# Reading an Interface One Replacement at a Time: A Minibinder Against a TipAS-Domain Protein

The target is a TipAS antibiotic-recognition domain-containing protein from Gluconobacter, and the binder is a 91-residue minibinder.

Target sequence: MTPTSMKDVLNQYFTSDEQQRWQSMANSHFPLENRTEYAEQWETLIGQCEDALRRNVSPASDEAAALLANWKILQKPLQDATGPELWGKANRMYLERGNWETSERKLPFSPDVQAFIIAAARHQAVTP

Starting binder sequence: SDERFRRLRRRAERVVRARDRRSRRRALRDYYEYAERLYEEIRASGDPAEQRAFREEMDELFDYFLANGSPAVRIVILIFGFYYLLFYNYN

In silico complex, binder last:
């Protein structure tokens, strides 16, 4: 049985004050009109990563590098708005998705998409 | 109060049921605008019981969106949530 709500998951990683700061910072950087557009840009990018996975695209490929570059561009305004401490906690929560993710409470990108992007990032970090 | 929360939930349901991006954007805008108006009304009332009820409703809608929403809706909720969680400061 999984009695934990998403609120309970968020409480494991963020204090109430940190959750409020995240919401305030993210909302101030994105006027209401732009939030849906930003989310749709993420939806499109996630779909492109899913398509690359279906085609067995290598994380070491030029295509994977371009997807990673777009991922970094898209995340940067949110990363900047929240700062390294809150962003680091969000990253930890996402990396630990196996502890809390269920069919009724899912991240918008699959573990395979996440692993693909991480592998692409590792490749770029070690490739001259 | 009850009718306002039912109207809020119906708007959330329209967001989930929207079948294309244009309809989803419209449903999200309608939801946010109504939720913001309701938040301000309940904040201005100063009634702690009403504020708690609103917070509980928003927590339930958070789960509802994550269980039933498209990827874009889930991203909106995860990143932007609703600053109505700031009612935690009324304790």
């Amino acid at each position: 049985m999984t009695p934990t709500s998403m609120k309970d998951v968020l409480n494991q990683y963020f204090t109430s004050d940190e959750q409020q700061r995240w919401q305030s910072m993210a909302n101030s950087h994105f006027p209401l009109e732009n939030r849906t557009e930003y989310a749709e840009q993420w939806e499109t990018l996630i779909g492109q990563c899913e398509d690359a996975l279906r085609r067995n695209v290598s994380p070491a490929s030029d295509e994977a590098a371009a997807l990673l570059a777009n991922w970094k561009i898209l995340q940067k305004p949110l990363q900047d708005a929240t700062g390294p401490e809150l962003w680091g906690k969000a990253n930890r929560m996402y990396l630990e998705r196996g502890n809390w993710e269920t069919s009724e409470r899912k991240l918008p990108f699959s573990p395979d998409v996440q692993a693909f992007i991480i592998a692409a990032a590792r490749h770029q970090a070690v490739t001259p | 109060s009850d009718e306002r929360f039912r109207r809020l939930r119906r708007r959330a349901e329209r967001v989930v049921r929207a079948r294309d991006r244009r309809s989803r954007r419209r449903a999200l805008r309608d939801y946010y605008e109504y939720a913001e108006r309701l938040y301000e009304e309940i904040r201005a009332s100063g009634d702690p019981a009403e504020q708690r009820a609103f917070r509980e409703e928003m927590d339930e809608l958070f789960d509802y969106f994550l269980a039933n929403g498209s990827p874009a809706v889930r991203i909106v909720i995860l990143i932007f949530g609703f600053y109505y969680l700031l009612f935690y400061n009324y304790n």

Every structure and every verdict on binding below is a prediction, computed from a modelled interface and not measured in a laboratory.

## Trial 1: F80Y/F82W

The starting design was the first template. Both replacements fell in the binder's helix 4. F80 packed against the target's A26, F30, R35 and Y38, while F82 contributed a backbone hydrogen bond to the target's Q23. F80Y added a hydroxyl to the ring, and F82W brought a larger aromatic.

For this variant, the interface with the target was predicted to bind far worse, so the template stayed as it was. The model could not settle on a trustworthy placement of the binder, which leaves no new contacts to read. One possible reason is that tyrosine's polar hydroxyl suited the largely nonpolar surroundings of F80 poorly, but the pair cannot be separated here.

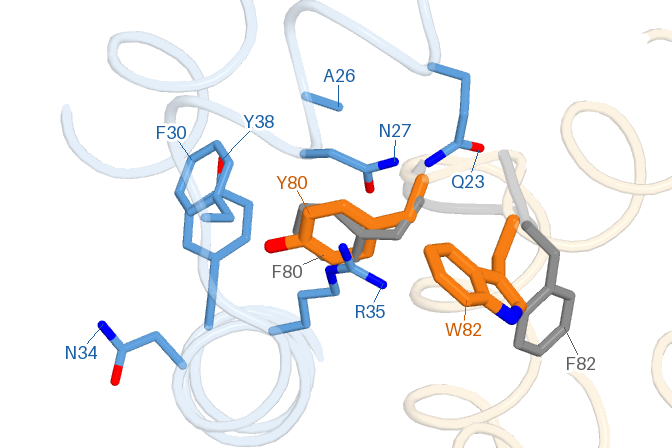
F80Y and F82W near target residues F30, R35 and Y38, with the old side chains in gray, the new ones in orange and the target in blue. Here and below, any dashes link polar atoms that lie close in one sampled model; a bond that most other predictions lack is treated as absent in the text.

## Trial 2: F62P/A72Y

F62, in the binder's helix 3, packed on the target's M6 and L10. A72, in helix 4, lay against the target's A39, E40 and E43 and made a backbone hydrogen bond to E43. F62P introduced a small, rigid residue, and A72Y a bulky aromatic one.

In the F62P/A72Y variant, the predicted interaction with the target was weakened, and the template was kept. P62 touched only M6. Y72 reached T36, A39 and E40 but lost both its packing on E43 and the backbone hydrogen bond. Nearby, the binder's R21 exchanged its bonds to E43 and T44 for a salt bridge with E40. A likely reason is that tyrosine was too large for a spot where alanine allowed a close backbone approach.

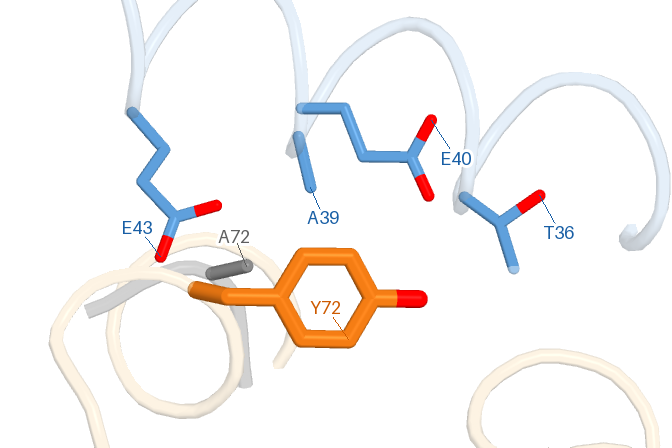
A72Y beside target residues T36, A39, E40 and E43.

## Trial 3: R74W/F80Y

R74, in helix 4, made hydrogen bonds to the backbone of the target's K106 and L107, although its positive charge also sat near that of K106. R74W replaced it with a large, uncharged aromatic. F80Y appeared again, at the residue packed on A26, F30, R35 and Y38.

Of the two, the template and the R74W/F80Y variant, the template was predicted to be the better binder by a large margin, and it remained in place. Once more the model gave no reliable pose. F80Y was common to both variants that ended this way, which makes it a suspect, though it was never tested alone.

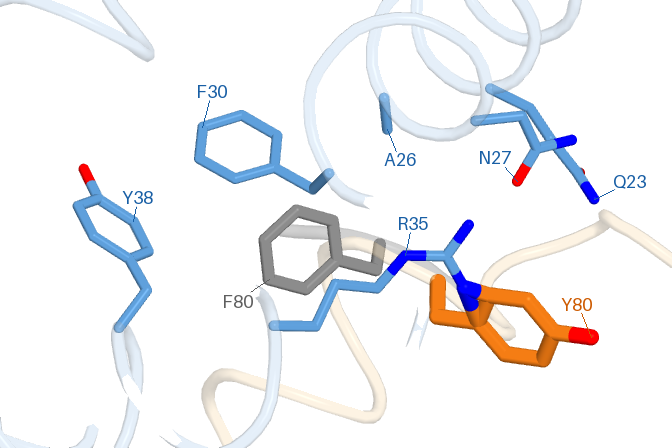
F80Y beside target residues A26, F30, R35 and Y38.

## Trial 4: I75V/L86N

Both positions were in helix 4. I75 packed on the target's A39, W42 and P108, and L86 packed on Q20. I75V trimmed a nonpolar side chain slightly; L86N exchanged a nonpolar one for a polar one.

The I75V/L86N variant was likely to bind the target more avidly than the template, so both replacements were carried forward. V75 kept all three of its neighbors, while N86 had no steady contact with the target. The binder's L78 also gained packing on the target's L107. Perhaps valine was simply nonpolar enough for this site, but the contacts do not show which replacement helped.

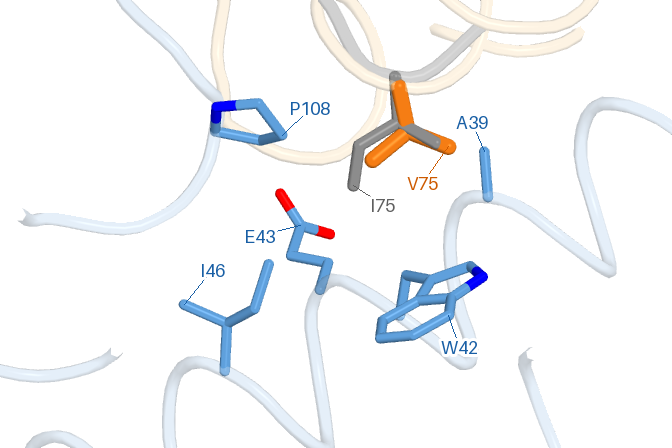
I75V beside target residues A39, W42 and P108.

## Trial 5: R25Q/R74K

R25, in helix 2, packed on the target's E40 and formed a salt bridge with it. R74 now hydrogen-bonded to the backbone of L107 and packed on P108, still close to the like charge of K106. R25Q removed a positive charge, whereas R74K preserved one.

For the R25Q/R74K variant, the interface with the target was predicted to bind worse, and the template did not change. Q25 still packed on E40 but no longer formed a salt bridge, as expected of a neutral side chain. K74 hydrogen-bonded to the backbone of K106 and kept its packing on P108. Two other contacts disappeared: the backbone hydrogen bond from A72 to E43, and the packing of L78 on L107.

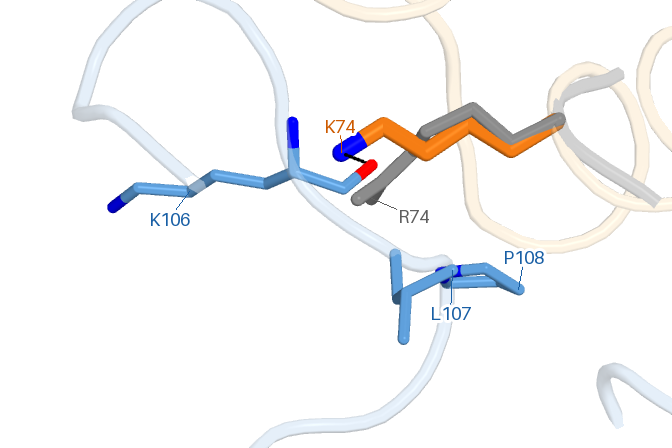
R74K beside target residues K106, L107 and P108.

## Trial 6: Y84P/N91D

Y84, in helix 4, had no steady contact with the target, and N91, in the binder's final loop, only grazed Q20. Y84P placed a proline in the helix, and N91D added a negative charge.

In the Y84P/N91D variant, the predicted interaction with the target was preserved, at about the same strength. The template was retained. Neither new residue made a steady contact, which fits positions that had contributed little to the interface in the first place.

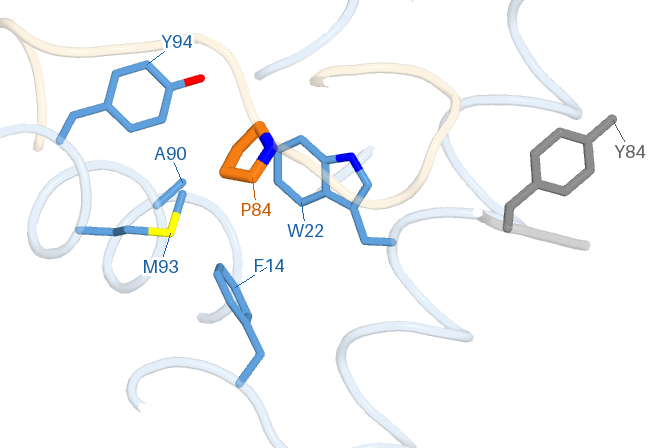
Y84P near target residues W22, M93 and Y94, with the old binder laid onto the new pose.

## Trial 7: A67D/F80S

A67, in helix 3, packed on the target's E104. A67D put a negative charge there. F80S replaced the large aromatic facing A26, F30, R35 and Y38 with a small polar residue.

Of the template and the A67D/F80S variant, the better predicted binder was the template, again by a large margin, and it stood. No dependable pose emerged, so the new contacts are unknown. Both changes look unfavorable on plain grounds: aspartate would face a like charge on E104, and serine could not fill the space of a phenylalanine.

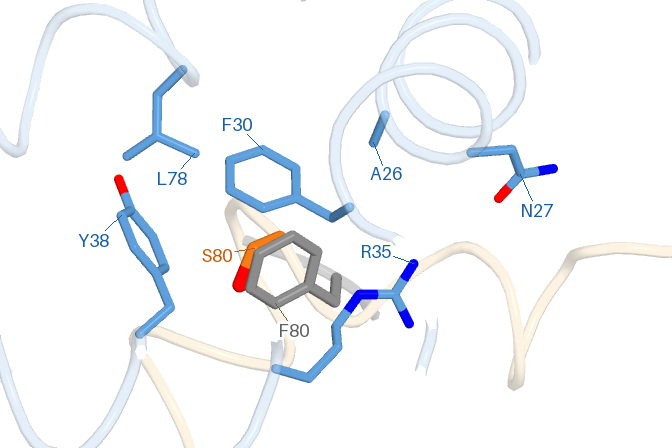
F80S beside target residues A26, F30, R35 and Y38.

## Trial 8: E33R/I79T

E33, in helix 2, had no steady contact with the target. I79, in helix 4, packed on the target's L78 and made a backbone hydrogen bond to W22. E33R reversed a charge, and I79T introduced a hydroxyl.

The E33R/I79T variant was likely to bind the target more avidly than the template, and both replacements joined it. R33 made only a faint contact with the target's L32, and T79 kept both of I79's interactions. The contacts therefore do not explain the gain.

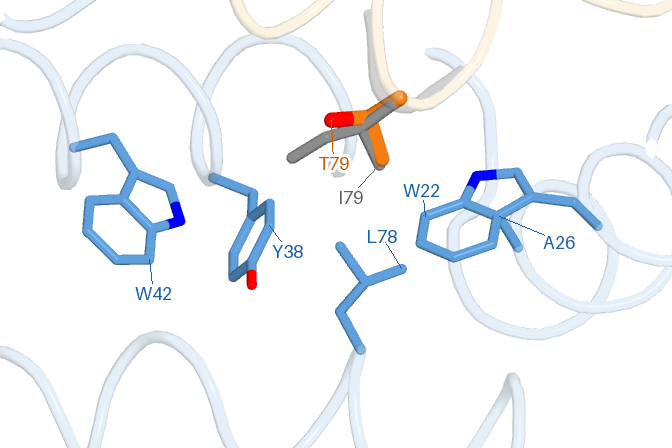
I79T beside target residues W22, Y38 and L78.

## Trial 9: R21H/N86S

R21, in helix 2, packed on the target's E40, formed a salt bridge with E43 and hydrogen-bonded to T44. N86, introduced earlier in helix 4, lightly touched Q20. R21H substituted a weaker base, and N86S a smaller polar residue.

For the R21H/N86S variant, the interface with the target was predicted to bind worse, so the template was left alone. H21 held on to E40 through packing and a hydrogen bond but lost E43 and T44. S86 touched Q20 as lightly as before, and the salt bridge from the binder's R24 to E40 was also gone. Histidine is mostly uncharged at neutral pH, which probably made it a poorer partner for these glutamates.

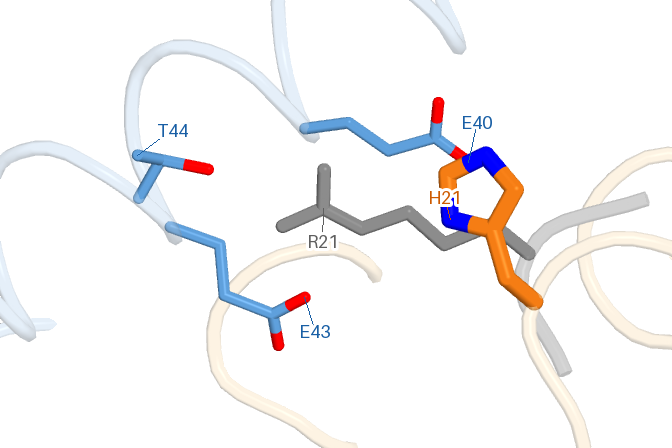
R21H beside target residues E40, E43 and T44.

## Trial 10: R21F/L66F

R21 again began with its contacts to E40, E43 and T44. L66, in helix 3, packed on the target's M6 and R105 and shared a backbone-to-backbone hydrogen bond with K106. Both replacements were phenylalanine.

In the R21F/L66F variant, the predicted interaction with the target was greatly weakened, and the template was kept. F21 packed on T36, E37 and E40 without any polar bond. F66 still packed on M6 and R105, but the backbone bond to K106 was lost, as were R25's contacts with E40. A likely contributor was the loss of positive charge beside acidic target residues.

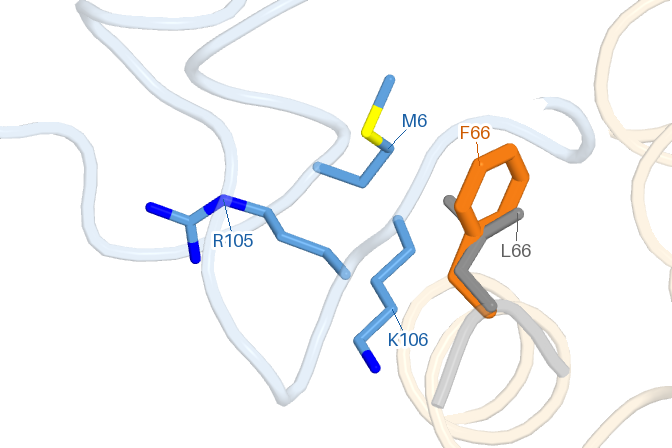
L66F beside target residues M6, R105 and K106.

## Trial 11: R21P/P71R

R21P removed the same arginine's charge and reach. P71, at helix 4, packed on the target's E43, and P71R put a long, positively charged side chain there.

Of the template and the R21P/P71R variant, the template was the better predicted binder and was not replaced. P21 merely brushed E40. R71, by contrast, packed on E43, I46 and P108, formed a salt bridge with E50 and hydrogen-bonded to the backbone of P108. Elsewhere, L66 lost its backbone bond to K106, and A72 lost its backbone bond to E43 and its packing on E40. The new contacts at R71 apparently did not make up for these losses.

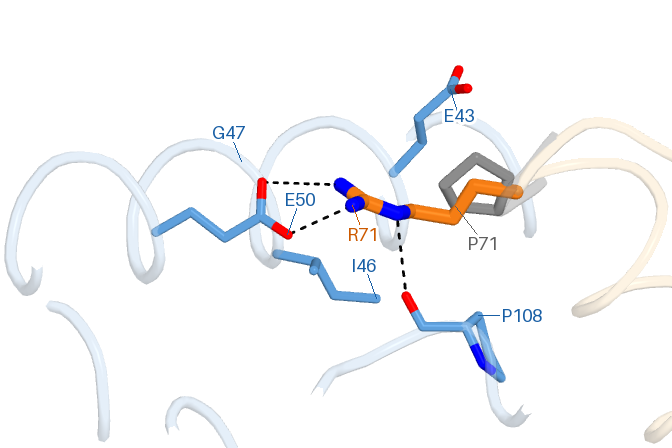
P71R beside target residues E43, I46, E50 and P108.

## Trial 12: F62M/V76L

F62 packed on the target's M6 and L10. V76, in helix 4, lightly touched R35, T36 and A39. F62M exchanged an aromatic for a flexible nonpolar chain, and V76L enlarged a nonpolar one.

The F62M/V76L variant was likely to bind the target more avidly than the template, and both replacements were carried forward. M62 packed on K7 as well as M6 and L10, and L76 packed firmly on R35 and A39. The binder's L28 lost its packing on T36. The fuller nonpolar contact at both sites may account for the gain, though their shares are unknown.

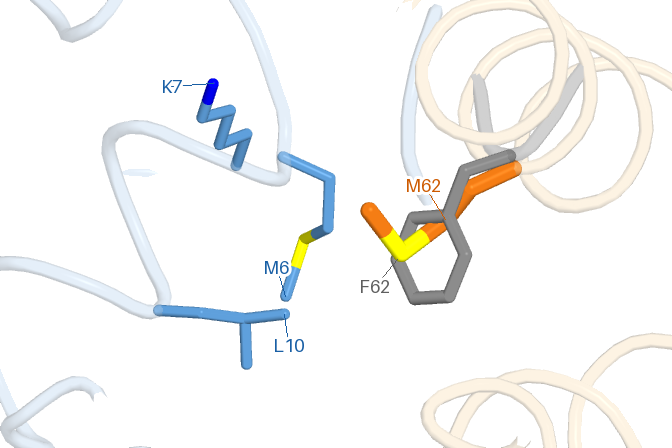
F62M beside target residues M6, K7 and L10.

## Trial 13: D63K/F80E

D63, in helix 3, packed on the target's S5 and hydrogen-bonded to the backbone of M6. D63K reversed its charge. F80E put an acid where the phenylalanine had packed on A26, F30, R35 and Y38.

For the D63K/F80E variant, the interface with the target was predicted to bind far worse, leaving the template unchanged. K63 only grazed E104. E80 formed a salt bridge with R35 but gave up A26, F30 and Y38, and M62 lost K7 and L10. A few new contacts appeared, including F82 on F14. One salt bridge probably could not repay the lost nonpolar packing.

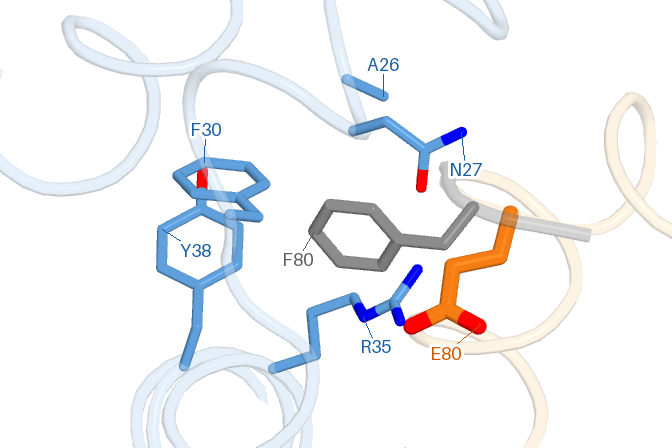
F80E beside target residues A26, F30, R35 and Y38.

## Trial 14: L76V/F80D

L76V returned position 76 to its original valine, in place of a leucine that packed on R35 and A39. F80D tried the shorter acid at position 80.

In the L76V/F80D variant, the predicted interaction with the target was weakened, and the template was retained. V76 fell back to light contact with R35, T36 and A39. D80, like E80 before it, bridged to R35 and lost A26, F30 and Y38. The same inference applies: a charge partner for R35 seems a poor exchange for an aromatic's nonpolar contacts.

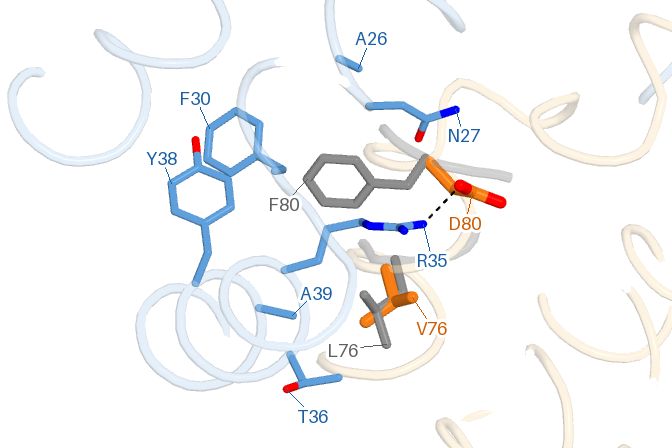
F80D and L76V near target residues F30, R35, Y38 and A39.

## Trial 15: R24H/F80M

R24, in helix 2, formed salt bridges with the target's E40 and E43. R24H weakened that basic side chain, and F80M kept position 80 nonpolar but not aromatic.

Of the template and the R24H/F80M variant, the template was predicted to be much the better binder, and it stayed. H24 made no steady contact. M80 still packed on F30 and Y38 but lost A26 and R35. R21 switched its salt bridge from E43 to E40, and L66 lost its backbone bond to K106. The loss of R24's charge pairing is a plausible cause, but F80M may have contributed too.

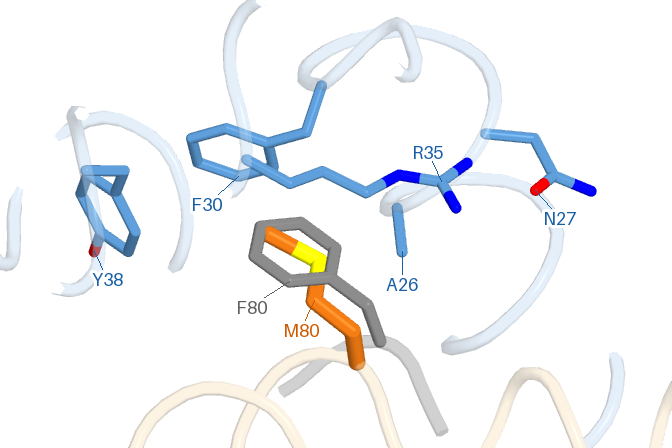
F80M beside target residues A26, F30, R35 and Y38.

## Trial 16: F82G/Y83A

F82 by now only skimmed the target's Q23, while its helix 4 neighbor Y83 packed on that residue. Both replacements cut a large aromatic down to almost nothing.

The F82G/Y83A variant was likely to bind the target about as well as the template, which was kept. Neither G82 nor A83 had a steady contact. The contact with Q23 was evidently worth little in the model.

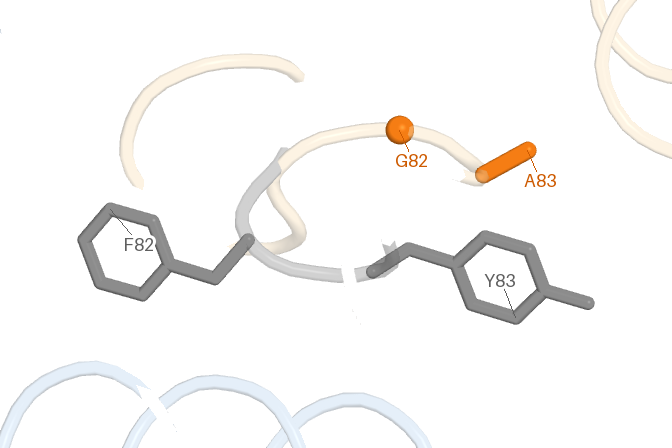
Y83A and F82G, with the old binder laid onto the new pose and no target residue close enough to be drawn.

## Trial 17: D59Y/A67N

D59, in helix 3, lightly touched the target's K7, and A67 packed on E104. D59Y traded a charge for an aromatic with a hydroxyl, and A67N added a polar side chain.

For the D59Y/A67N variant, the interface with the target was predicted to bind worse, and the template held. Yet Y59 packed on K7 and hydrogen-bonded to Q19, while N67 kept E104 and hydrogen-bonded to the backbone of R105. Against these gains, M62 lost K7, and L66 lost its backbone bond to K106. The contacts do not clearly explain the result.

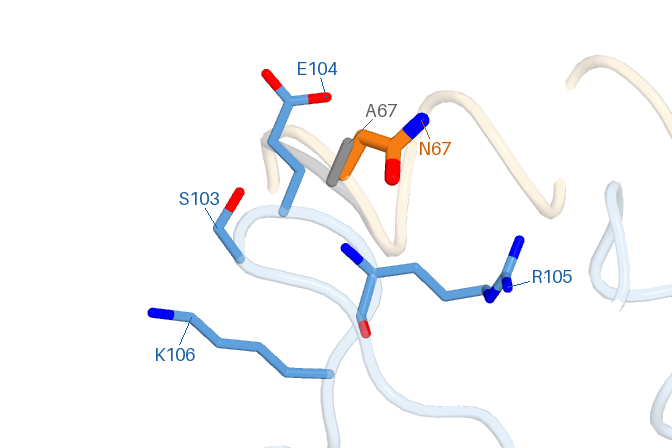
A67N beside target residues E104, R105 and K106.

## Trial 18: R25M/A72V

R25 packed on the target's T36 and E40 and formed a salt bridge with E40. A72 packed on A39, E40 and E43, with its backbone bonded to E43. R25M removed the charge, and A72V added modest bulk.

In the R25M/A72V variant, the predicted interaction with the target was greatly weakened, so the template was not altered. M25 barely reached T36. V72 kept its packing but lost the backbone bond, and R21 lost its bonds to E43 and T44 while gaining a salt bridge with E40. An uncharged methionine cannot pair with E40, which probably accounts for part of the loss.

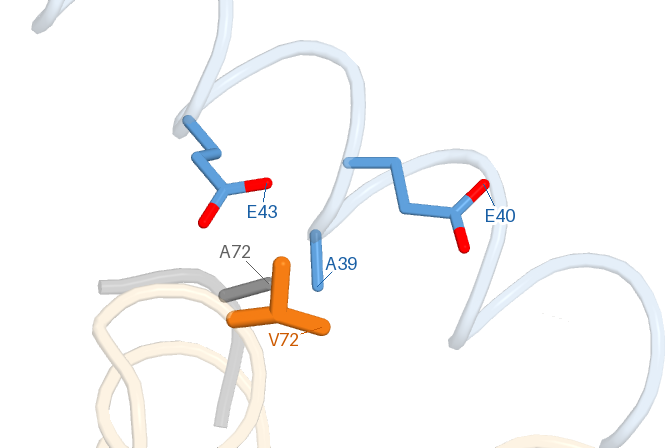
A72V beside target residues A39, E40 and E43.

## Trial 19: P71H/L76V

P71H put a polar ring where proline had packed on the target's E43. L76V again shortened the leucine resting on R35 and A39.

Of the template and the P71H/L76V variant, the better predicted binder was the template. H71 kept E43 and added hydrogen bonds to E50 and the backbone of P108, while V76 made only light contact. A72's backbone bond to E43 was missing, as was R21's hydrogen bond to the backbone of E40. As with P71R, extra contacts at position 71 came with losses nearby that may have outweighed them.

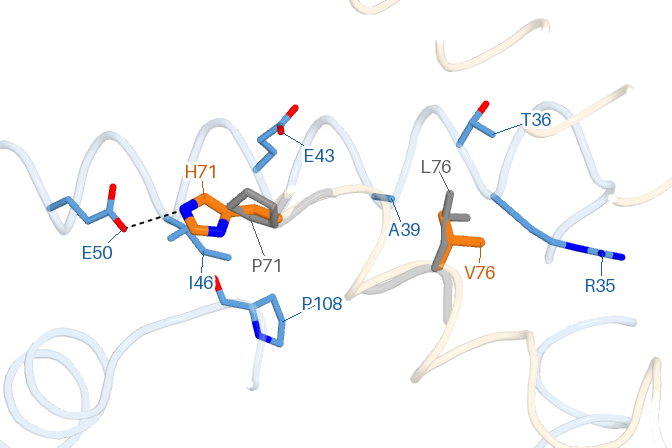
P71H and L76V near target residues R35, A39, E43, E50 and P108.

## The final design

The best design was the template that emerged from trial 12, carrying F62M, I75V, V76L, I79T, L86N and E33R. It was predicted to bind far better than the starting design.

Final binder sequence: SDERFRRLRRRAERVVRARDRRSRRRALRDYYRYAERLYEEIRASGDPAEQRAFREEMDELMDYFLANGSPAVRVLILTFGFYYLNFYNYN

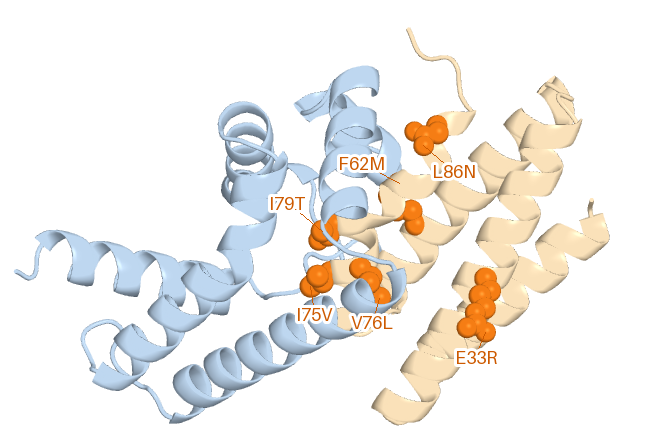
The whole final complex, with the target in pale blue, the binder in pale orange and the side chains that differ from the start as orange spheres.

## What this target wants from a binder

The predictions favor a basic patch on helix 2 facing the target's E40 and E43. Arginine is the preferred side chain at R21, R24 and R25: every replacement there came with a worse prediction, although always alongside a second change.

They also favor a nonpolar aromatic at position 80, against the target's A26, F30, R35 and Y38. Tyrosine, serine, both acids and methionine all appeared in worse variants, again never alone. Around it, nonpolar side chains suit positions 62, 75 and 76, with methionine, valine and leucine present in the best design. At 66, leucine is the safer choice.

Position 72 appears to want a small residue, since tyrosine and valine both coincided with loss of the backbone bond to E43. Proline at 71 and alanine at 67 are also best left alone; new polar contacts there did not bring better predictions. R74 and D63 are worth keeping, with less certainty about how much each matters.

Positions 82, 83, 84 and 91 offer more freedom, though F82W remains unresolved because it was paired with F80Y. Above all, the predictions advise against burying a new polar or charged group in the nonpolar contact at 80, removing positive charge opposite E40 and E43, or judging a replacement by the contacts it gains without checking those lost nearby.